# Reviewing a nanobody against dihydroneopterin aldolase

The starting design was a 112-residue nanobody (VHH), modelled against a mostly helical surface of dihydroneopterin aldolase from unclassified Betaproteobacteria. Structures and binding effects alike were computed, and none was tested by experiment.

Target sequence: MSLLTTKEFTDCRCIFFDELELSARIGVHPEEQNRTQKILVWLKLYLPQKNASSPSDNIKHVLDYDNVRAGITAIVSERHFYLQETLIDKIAAFCIELRNIKAVEVKIAKVEAYENCKAVGIEVIKWK

Starting design: EVQLVESGGGLVQAGGSLRLSCVASGIDFSDSVMAWYRQPPGNERDWVATIVESYKDYADSVKGRFTVSRDNAKNTLYLQMNSLEPEDTATYYCWDFNNKIWGQGTLVTVSS

This is the structural model for those sequences.
């Protein structure tokens, strides 16, 4: 469900990452300690359209996707996270601090947790 | 070429303060994802602090004592270290996540 259809976001655009694959140290179980496992990240960043474009086609005037990806990678790499809740809260906190961001939707999932479950995860929305 | 050069390390008494600098060249520093790591003698490199634009985060062991900041006009990343403890003894490195490059490190020794 897109926030772009709400009154508060009528003059916004959404930048997204779909299934960003990262290696994370995460989980409380003994077999998860001292190793990484694959996680997936979905991200939607909502920003005002007037601040989302460059009149001169200049990367310095718009949100740099490489910096967003690098920031998420940095957070995931910082430490072992026992809970997905802790990790997603840090990712959301980083994203909402980005220039000109009005809202962020983040979803993360472990994809190796169960044989009979494609993924188990958590999703949050944070507003500026 | 991207280069990172740390400075400001040295010998300090427990309870003291130091300010480390990391000067960057060859990058647009204002948008880089930067971090401080440290490597205690005989141990692995440990994460200390991350800064991305206005977002800052710290390892639990340094929260309230260390502050990361940057001056984009000088292409410089800082680590203000207060209330230093002997356990803070390490070589401190800056890291650029965008360019995947380490600095050479600066040694901090905290004596009792």
């Amino acid at each position: 469900m897109s926030l772009l259809t709400t009154k508060e976001f009528t003059d916004c655009r959404c930048i997204f990452f779909d299934e960003l694959e990262l290696s994370a140290r995460i989980g409380v179980h003994p077999e998860e300690q001292n190793r990484t496992q694959k996680i997936l990240v979905w991200l939607k960043l909502y920003l005002p359209q007037k601040n989302a474009s460059s009149p001169s086609d200049n990367i310095k005037h718009v949100l740099d996707y490489d910096n967003v990806r690098a920031g998420i990678t940095a957070i995931v790499s910082e430490r072992h996270f026992y809970l997905q809740e802790t990790l997603i809260d840090k990712i959301a906190a980083f994203c909402i601090e980005l220039r000109n961001i009005k809202a962020v939707e983040v979803k993360i999932a472990k994809v190796e947790a169960y044989e009979n479950c494609k993924a188990v995860g958590i999703e949050v929305i944070k507003w500026k | 070429e991207v280069q990172l050069v740390e400075s400001g390390g040295g010998l300090v008494q427990a309870g003291g303060s130091l300010r480390l600098s990391c000067v960057a060249s060859g990058i647009d520093f204002s948008d880089s994802v930067m971090a401080w790591y440290r490597q205690p003698p005989g141990n692995e490199r440990d994460w200390v602090a991350t800064i991305v634009e206005s977002y800052k985060d710290y390892a639990d062991s340094v929260k309230g004592r260390f502050t990361v900041s940057r001056d984009n006009a000088k292409n410089t990343l800082y680590l203000q270290m207060n209330s230093l403890e002997p356990e803070d003894t390490a070589t401190y490195y800056c890291w650029d996540f965008n360019n995947k490059i380490w600095g050479q490190g600066t040694l901090v020794t905290v004596s009792s």

Numbering runs sequentially along each chain and follows no antibody scheme. In the binder's CDR2, V52 rested on target F94, and Y55 lay against target I75, A93, F94 and E97. Binder T50 hydrogen-bonded to target E78, and binder E53 to the backbone of target R99. Binder D57 formed a salt bridge with target K90 but sat near the like charge of target E78.

In CDR1, binder D28 paired with target K60, D31 made a backbone hydrogen bond to target N67, and V33 covered target A70 and G71. In CDR3, binder F97 leaned on target A74, and N98 hydrogen-bonded to target N67. From the framework, W47 lay against target E78 and R79, while K63 sat near target K90, another positive charge.

Every mutation below was made in the binder, on the best design so far, called the working design.

## Design 1: D57E and F97L

Predicted affinity following D57E and F97L turned out far lower. The variant could not be placed on the target with confidence, so its contacts were unknown. Glutamate lengthened the CDR2 acid that had paired with target K90, and leucine removed the CDR3 ring from target A74. Either might have spoiled the fit, and neither was kept.

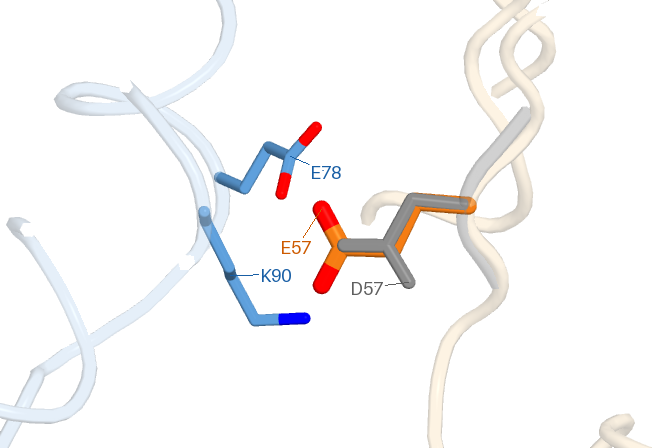
D57E near target E78 and K90, with the variant laid onto the earlier pose, the old side chain gray, the new one orange and target residues blue. The close-ups each come from a single predicted structure, whose polar contacts are dashed; a bond that most other predictions lack is treated as absent in the text.

## Design 2: E53N and F97I

With E53N and F97I, the modelled interaction was undermined. In CDR2, the backbone partner of position 53 switched from target R99 to target E97. In CDR3, isoleucine met target A70 and G71 instead of A74, and binder V33 lost touch with A70. The packing had shifted along the helix, but the loss could not be assigned to either mutation. Both were dropped.

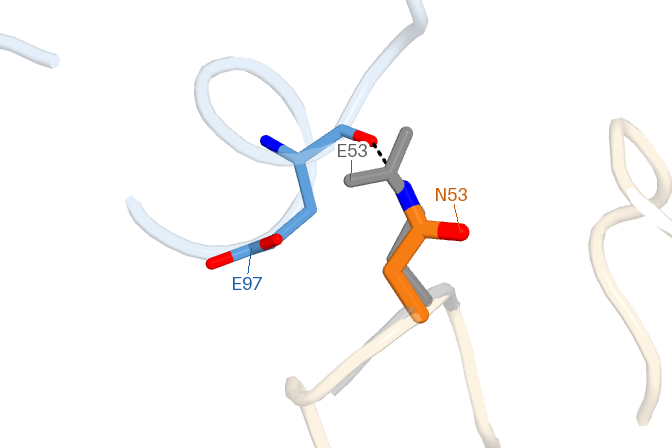
E53N beside target E97, with the old binder laid onto the new pose.

## Design 3: E53R

The E53R variant, set against the working design, was a weaker predicted binder. Arginine traded the hydrogen bond to the target R99 backbone for one to the E97 backbone, and lay along target L98 and R99. Binder W47 gained a hydrogen bond to target E78, and binder D57 settled against target K90. The new positive charge beside R99 may have offset these gains in this setting. The working design kept E53.

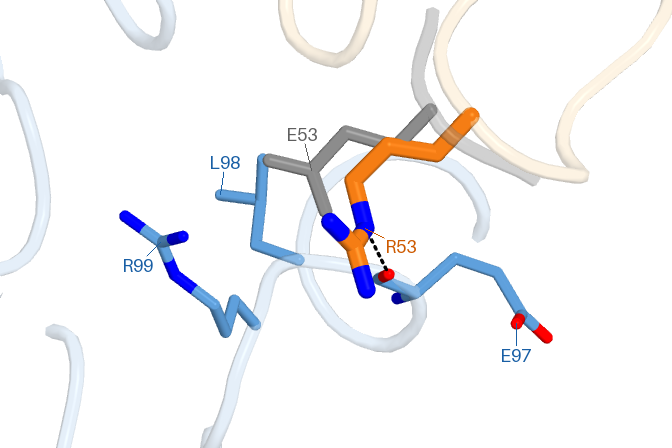
E53R with target E97, L98 and R99.

## Design 4: D31R

The D31R form was predicted to grip the target about as tightly. This CDR1 position retained its backbone hydrogen bond to target N67. Arginine added packing and a salt bridge with target D64, but also approached the positive target R99. Attraction and repulsion may have cancelled, and D31 stayed.

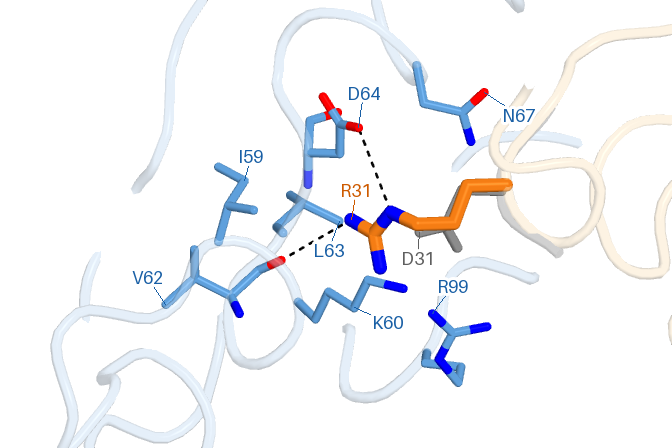
D31R with nearby target residues, including D64, N67 and R99.

## Design 5: N98Y

Computed affinity after N98Y came out lower. The CDR3 asparagine had hydrogen-bonded to target N67, whereas tyrosine rested against target D66. Binder D57 gained packing with target K90, and binder Y55 slipped off target E97. A bulky ring beside an acid was probably a poor exchange for a short polar link, and the mutation was discarded.

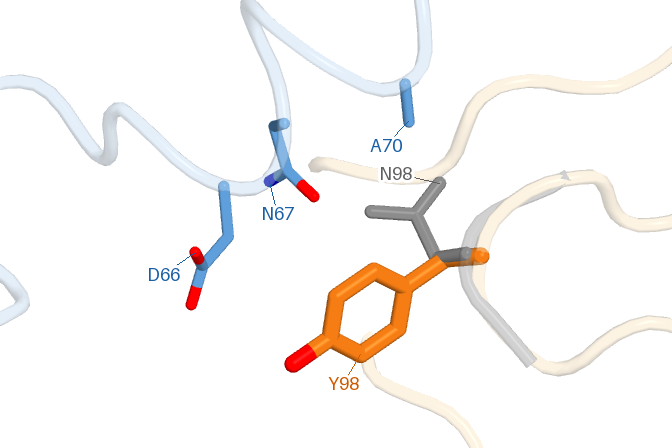
N98Y with target D66, N67 and A70.

## Design 6: Y55W and N98A

Together, Y55W and N98A weakened the predicted interaction. In CDR2, tryptophan kept the contacts with target I75, F94 and E97 but missed A93. In CDR3, alanine could not supply the side-chain hydrogen bond to target N67 and found no lasting partner. Either loss could have mattered, and neither mutation was carried forward.

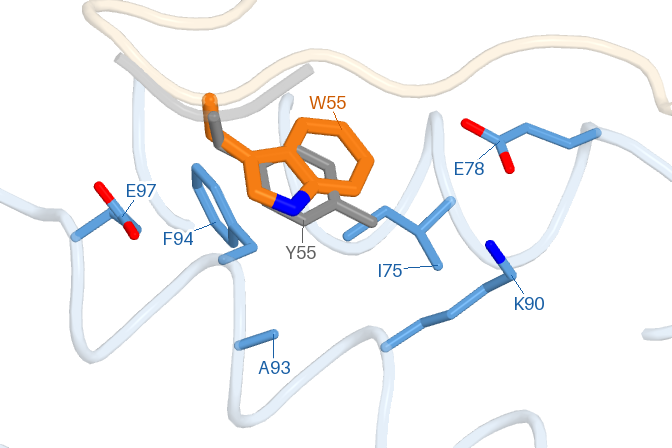
Y55W among target I75, E78, K90, A93, F94 and E97.

## Design 7: N98T

The N98T variant was modelled as roughly equivalent to the working design in binding. Threonine preserved the hydrogen bond to target N67, and binder D60 gained a salt bridge with target R79. Read alongside the tyrosine and alanine variants, this suggested that a small hydrogen-bonding side chain suited position 98. With no clear gain, N98 remained.

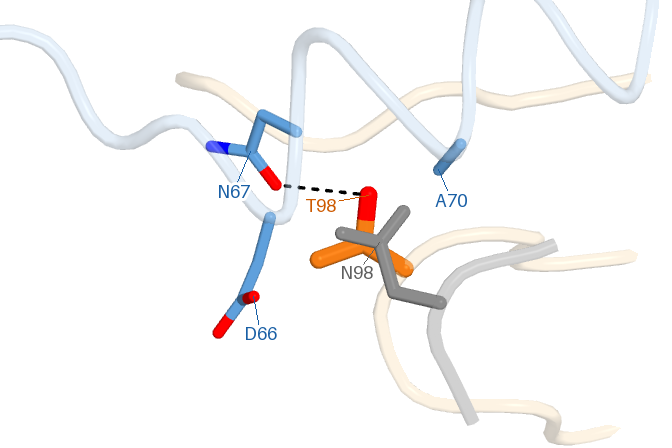
N98T with target D66, N67 and A70.

## Design 8: D28E

The D28E form was expected to hold the target about as firmly. Glutamate kept the negative charge and the salt bridge from CDR1 to target K60, whose long, flexible side chain could presumably accommodate either acid. The working design was unchanged.

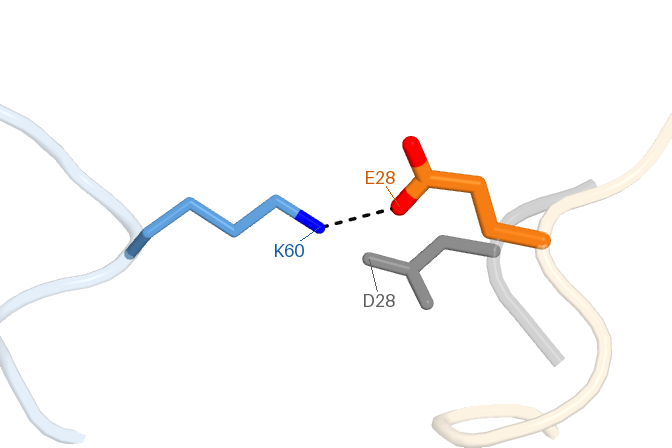
D28E and target K60.

## Design 9: E53Y and D57W

Following E53Y and D57W, predicted affinity fell sharply, and no reliable binding arrangement emerged. Large aromatics had replaced the CDR2 acids that engaged the target R99 backbone and target K90. Crowding or loss of the salt bridge were plausible causes, but there were no dependable contacts to check. Both mutations were set aside.

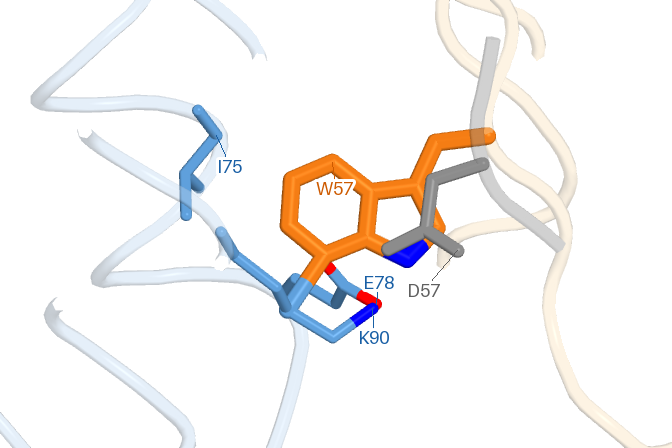
D57W with target I75, E78 and K90.

## Design 10: D28N

D28N left the computed interaction essentially undisturbed. The neutral amide lost the salt bridge to target K60 and made no regular contact in its place, while binder Y55 lost contact with target E97. Since both lengthening and neutralizing D28 had little effect, its salt bridge appeared to contribute little. The mutation was not adopted.

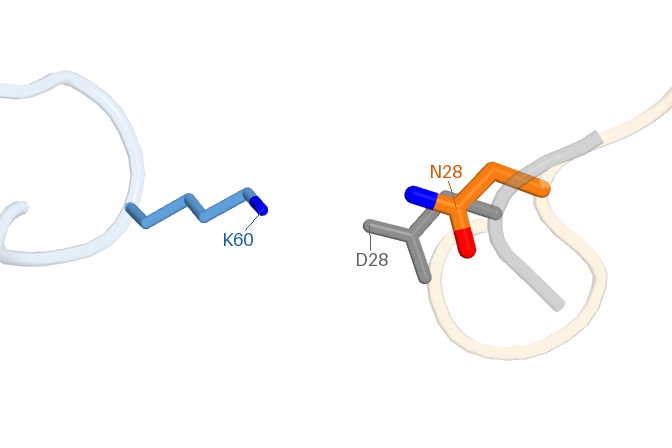
D28N and target K60.

## Design 11: F97W

Compared with the working design, the F97W variant was a stronger predicted binder. Phenylalanine in CDR3 had lain against target A74. Tryptophan kept that contact, extended to target S77 and hydrogen-bonded to target E78, as binder W47 now did too.

The indole probably suited this helix because it offered a broad face to small side chains and an NH donor to the neighboring acid. Leucine and isoleucine offered neither, although both had been tried only in pairs. The F97W variant became the working design.

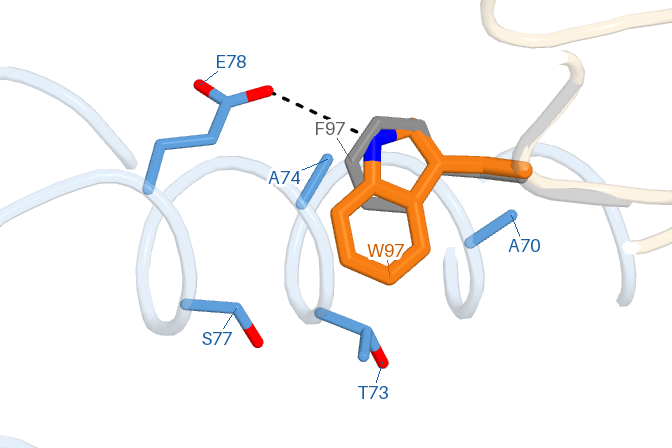
F97W with target A70, T73, A74, S77 and E78.

## Design 12: S30E

The S30E form was predicted to bind about as tightly as the working design. The CDR1 serine had no consistent target contact, and glutamate only grazed target R99. The charges were complementary, but the contact was apparently too fleeting to matter. S30 was retained.

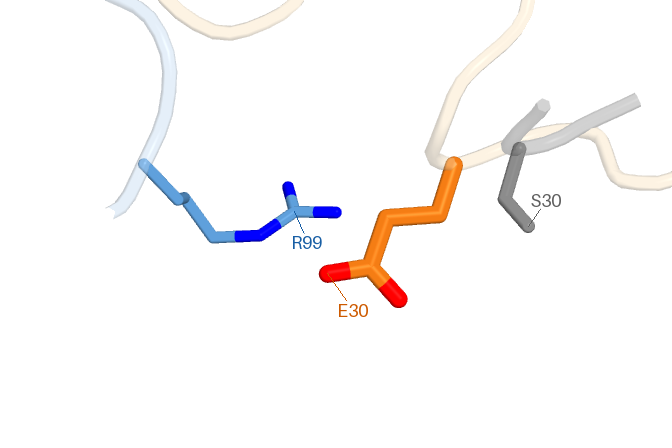
S30E and target R99.

## Design 13: T50D and E53T

Modelled affinity following T50D and E53T turned out much lower. In CDR2, T50 had nestled against target E78 and hydrogen-bonded to it, whereas aspartate put one negative charge beside another. E53 had contacted target L98 and the R99 backbone, but threonine merely brushed target E97. Binder Y55 also lost its contact with that glutamate. Repulsion and shortened reach were both plausible causes, and the pair was dropped.

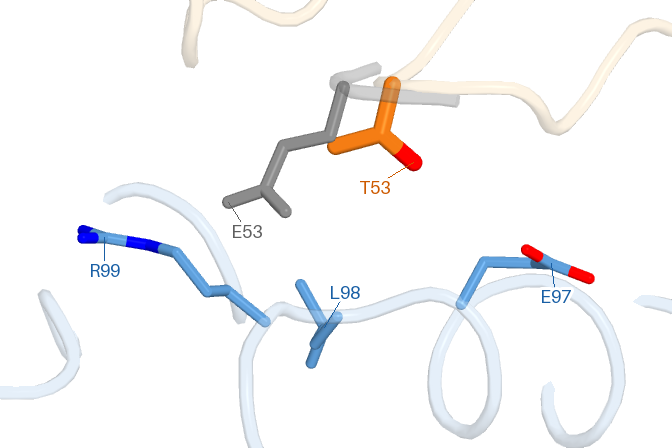
E53T with target E97, L98 and R99.

## Design 14: S32I

With S32I, the predicted interaction was much the same. Serine and isoleucine alike only skimmed target N67, so the added hydrophobic bulk in CDR1 seemed to find little to cover. Binder Y55 again lost target E97, without evident cost. The working design kept S32.

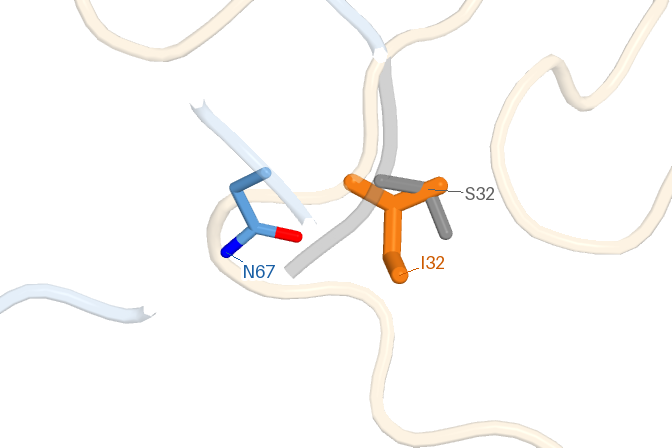
S32I and target N67.

## Design 15: S30E and E53R

Set against the working design, the variant with S30E and E53R was a stronger binder in the predictions. E30, like the serine before it, had no stable target contact. R53 replaced the hydrogen bond to the target R99 backbone with one to the E97 backbone and stretched along target L98 and R99, despite the latter's like charge. Binder D60 gained a salt bridge with target R79.

S30E alone had been neutral, and E53R alone had been unfavorable before F97W was present. Arginine made the same contacts both times, so these did not explain the reversal. Its value may have depended on E30, W97 or both. The pair joined F97W in the working design.

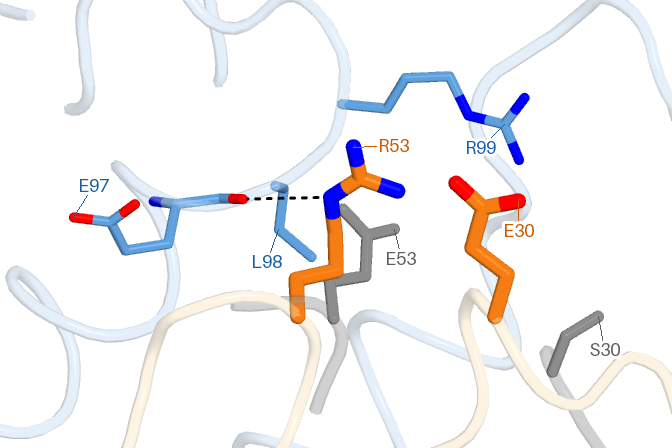
E53R and S30E, with target E97, L98 and R99.

## Design 16: D31L and R53L

The form carrying D31L and R53L was expected to grip the target less tightly. In the working design, binder D31 had formed a salt bridge with target R99, whereas leucine made only a backbone hydrogen bond to target N67. L53 kept contact with target L98 but lost R99 and the hydrogen bond to the E97 backbone. Binder K63 also came near the like charge of target K90. The lost polar contacts were a likely cause, though their shares were unknown, and neither leucine was kept.

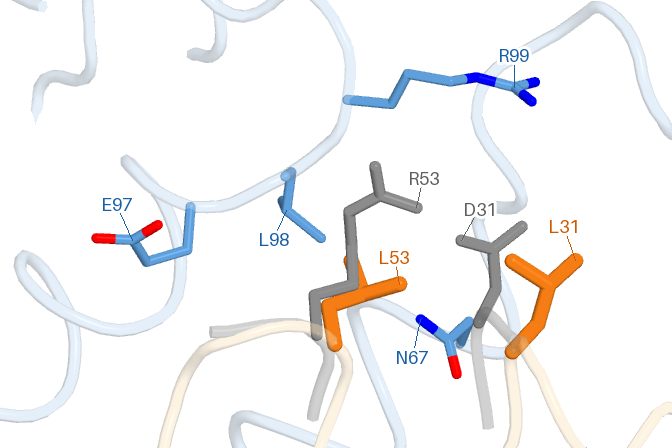
R53L and D31L, with target N67, E97, L98 and R99.

## Design 17: D57Q

Predicted affinity after D57Q was far lower. In the working design, this CDR2 aspartate had formed salt bridges with target R79 and K90, and glutamine scarcely reached either. Target R79 also lost its packing with binder W47, its backbone hydrogen bond with binder Y58 and its salt bridge with binder D60.

The short acid therefore seemed to anchor a wider network. The earlier pairs containing D57E and D57W fit that reading, although they could not confirm it. D57 stayed.

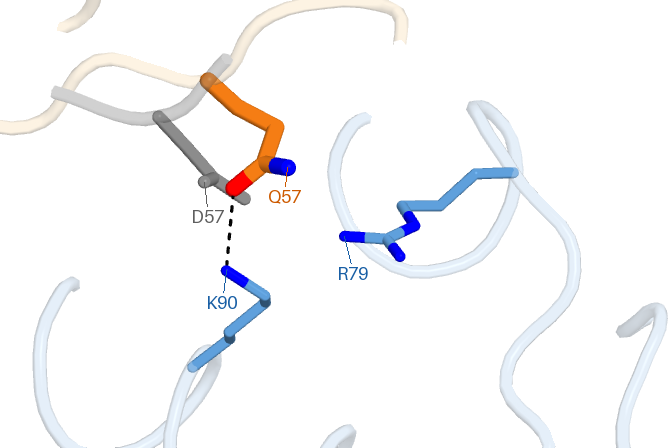
D57Q with target R79 and K90.

## The final design

The best design overall was design 15, carrying S30E, E53R and F97W. It was predicted to bind far better than the starting design, with moderate confidence in the modelled interface.

Final sequence: EVQLVESGGGLVQAGGSLRLSCVASGIDFEDSVMAWYRQPPGNERDWVATIVRSYKDYADSVKGRFTVSRDNAKNTLYLQMNSLEPEDTATYYCWDWNNKIWGQGTLVTVSS

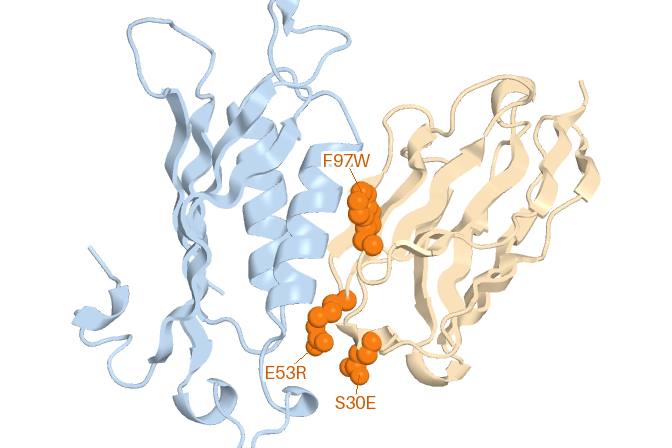
The final complex, with the target pale blue, the binder pale orange and the side chains that differ from the start as orange spheres.

## What the target wants from a binder

The predictions favored aspartate at binder position 57, engaging target R79 and K90, and tryptophan at 97, covering target A74 and S77 and bonding to E78. Single mutations supported both. Binder T50 and W47 also hydrogen-bonded to E78, suggesting a preference for neutral donors around that acid, and position 98 suited asparagine or threonine facing target N67.

The favored design kept binder V33 over target A70 and G71, V52 on target F94, and Y55 against target I75, A93 and F94, though none was varied alone. Arginine at binder position 53 was favored only alongside E30 and W97, with D31 pairing with target R99. Binder positions 28, 30 and 32 tolerated the substitutions tried.

The predictions argued against replacing D57 or putting a bulky ring at 98. Less certainly, because the evidence came from paired mutations, they disfavored an acid at 50, aliphatic side chains at 97, and leucines in place of the charged residues at 31 and 53.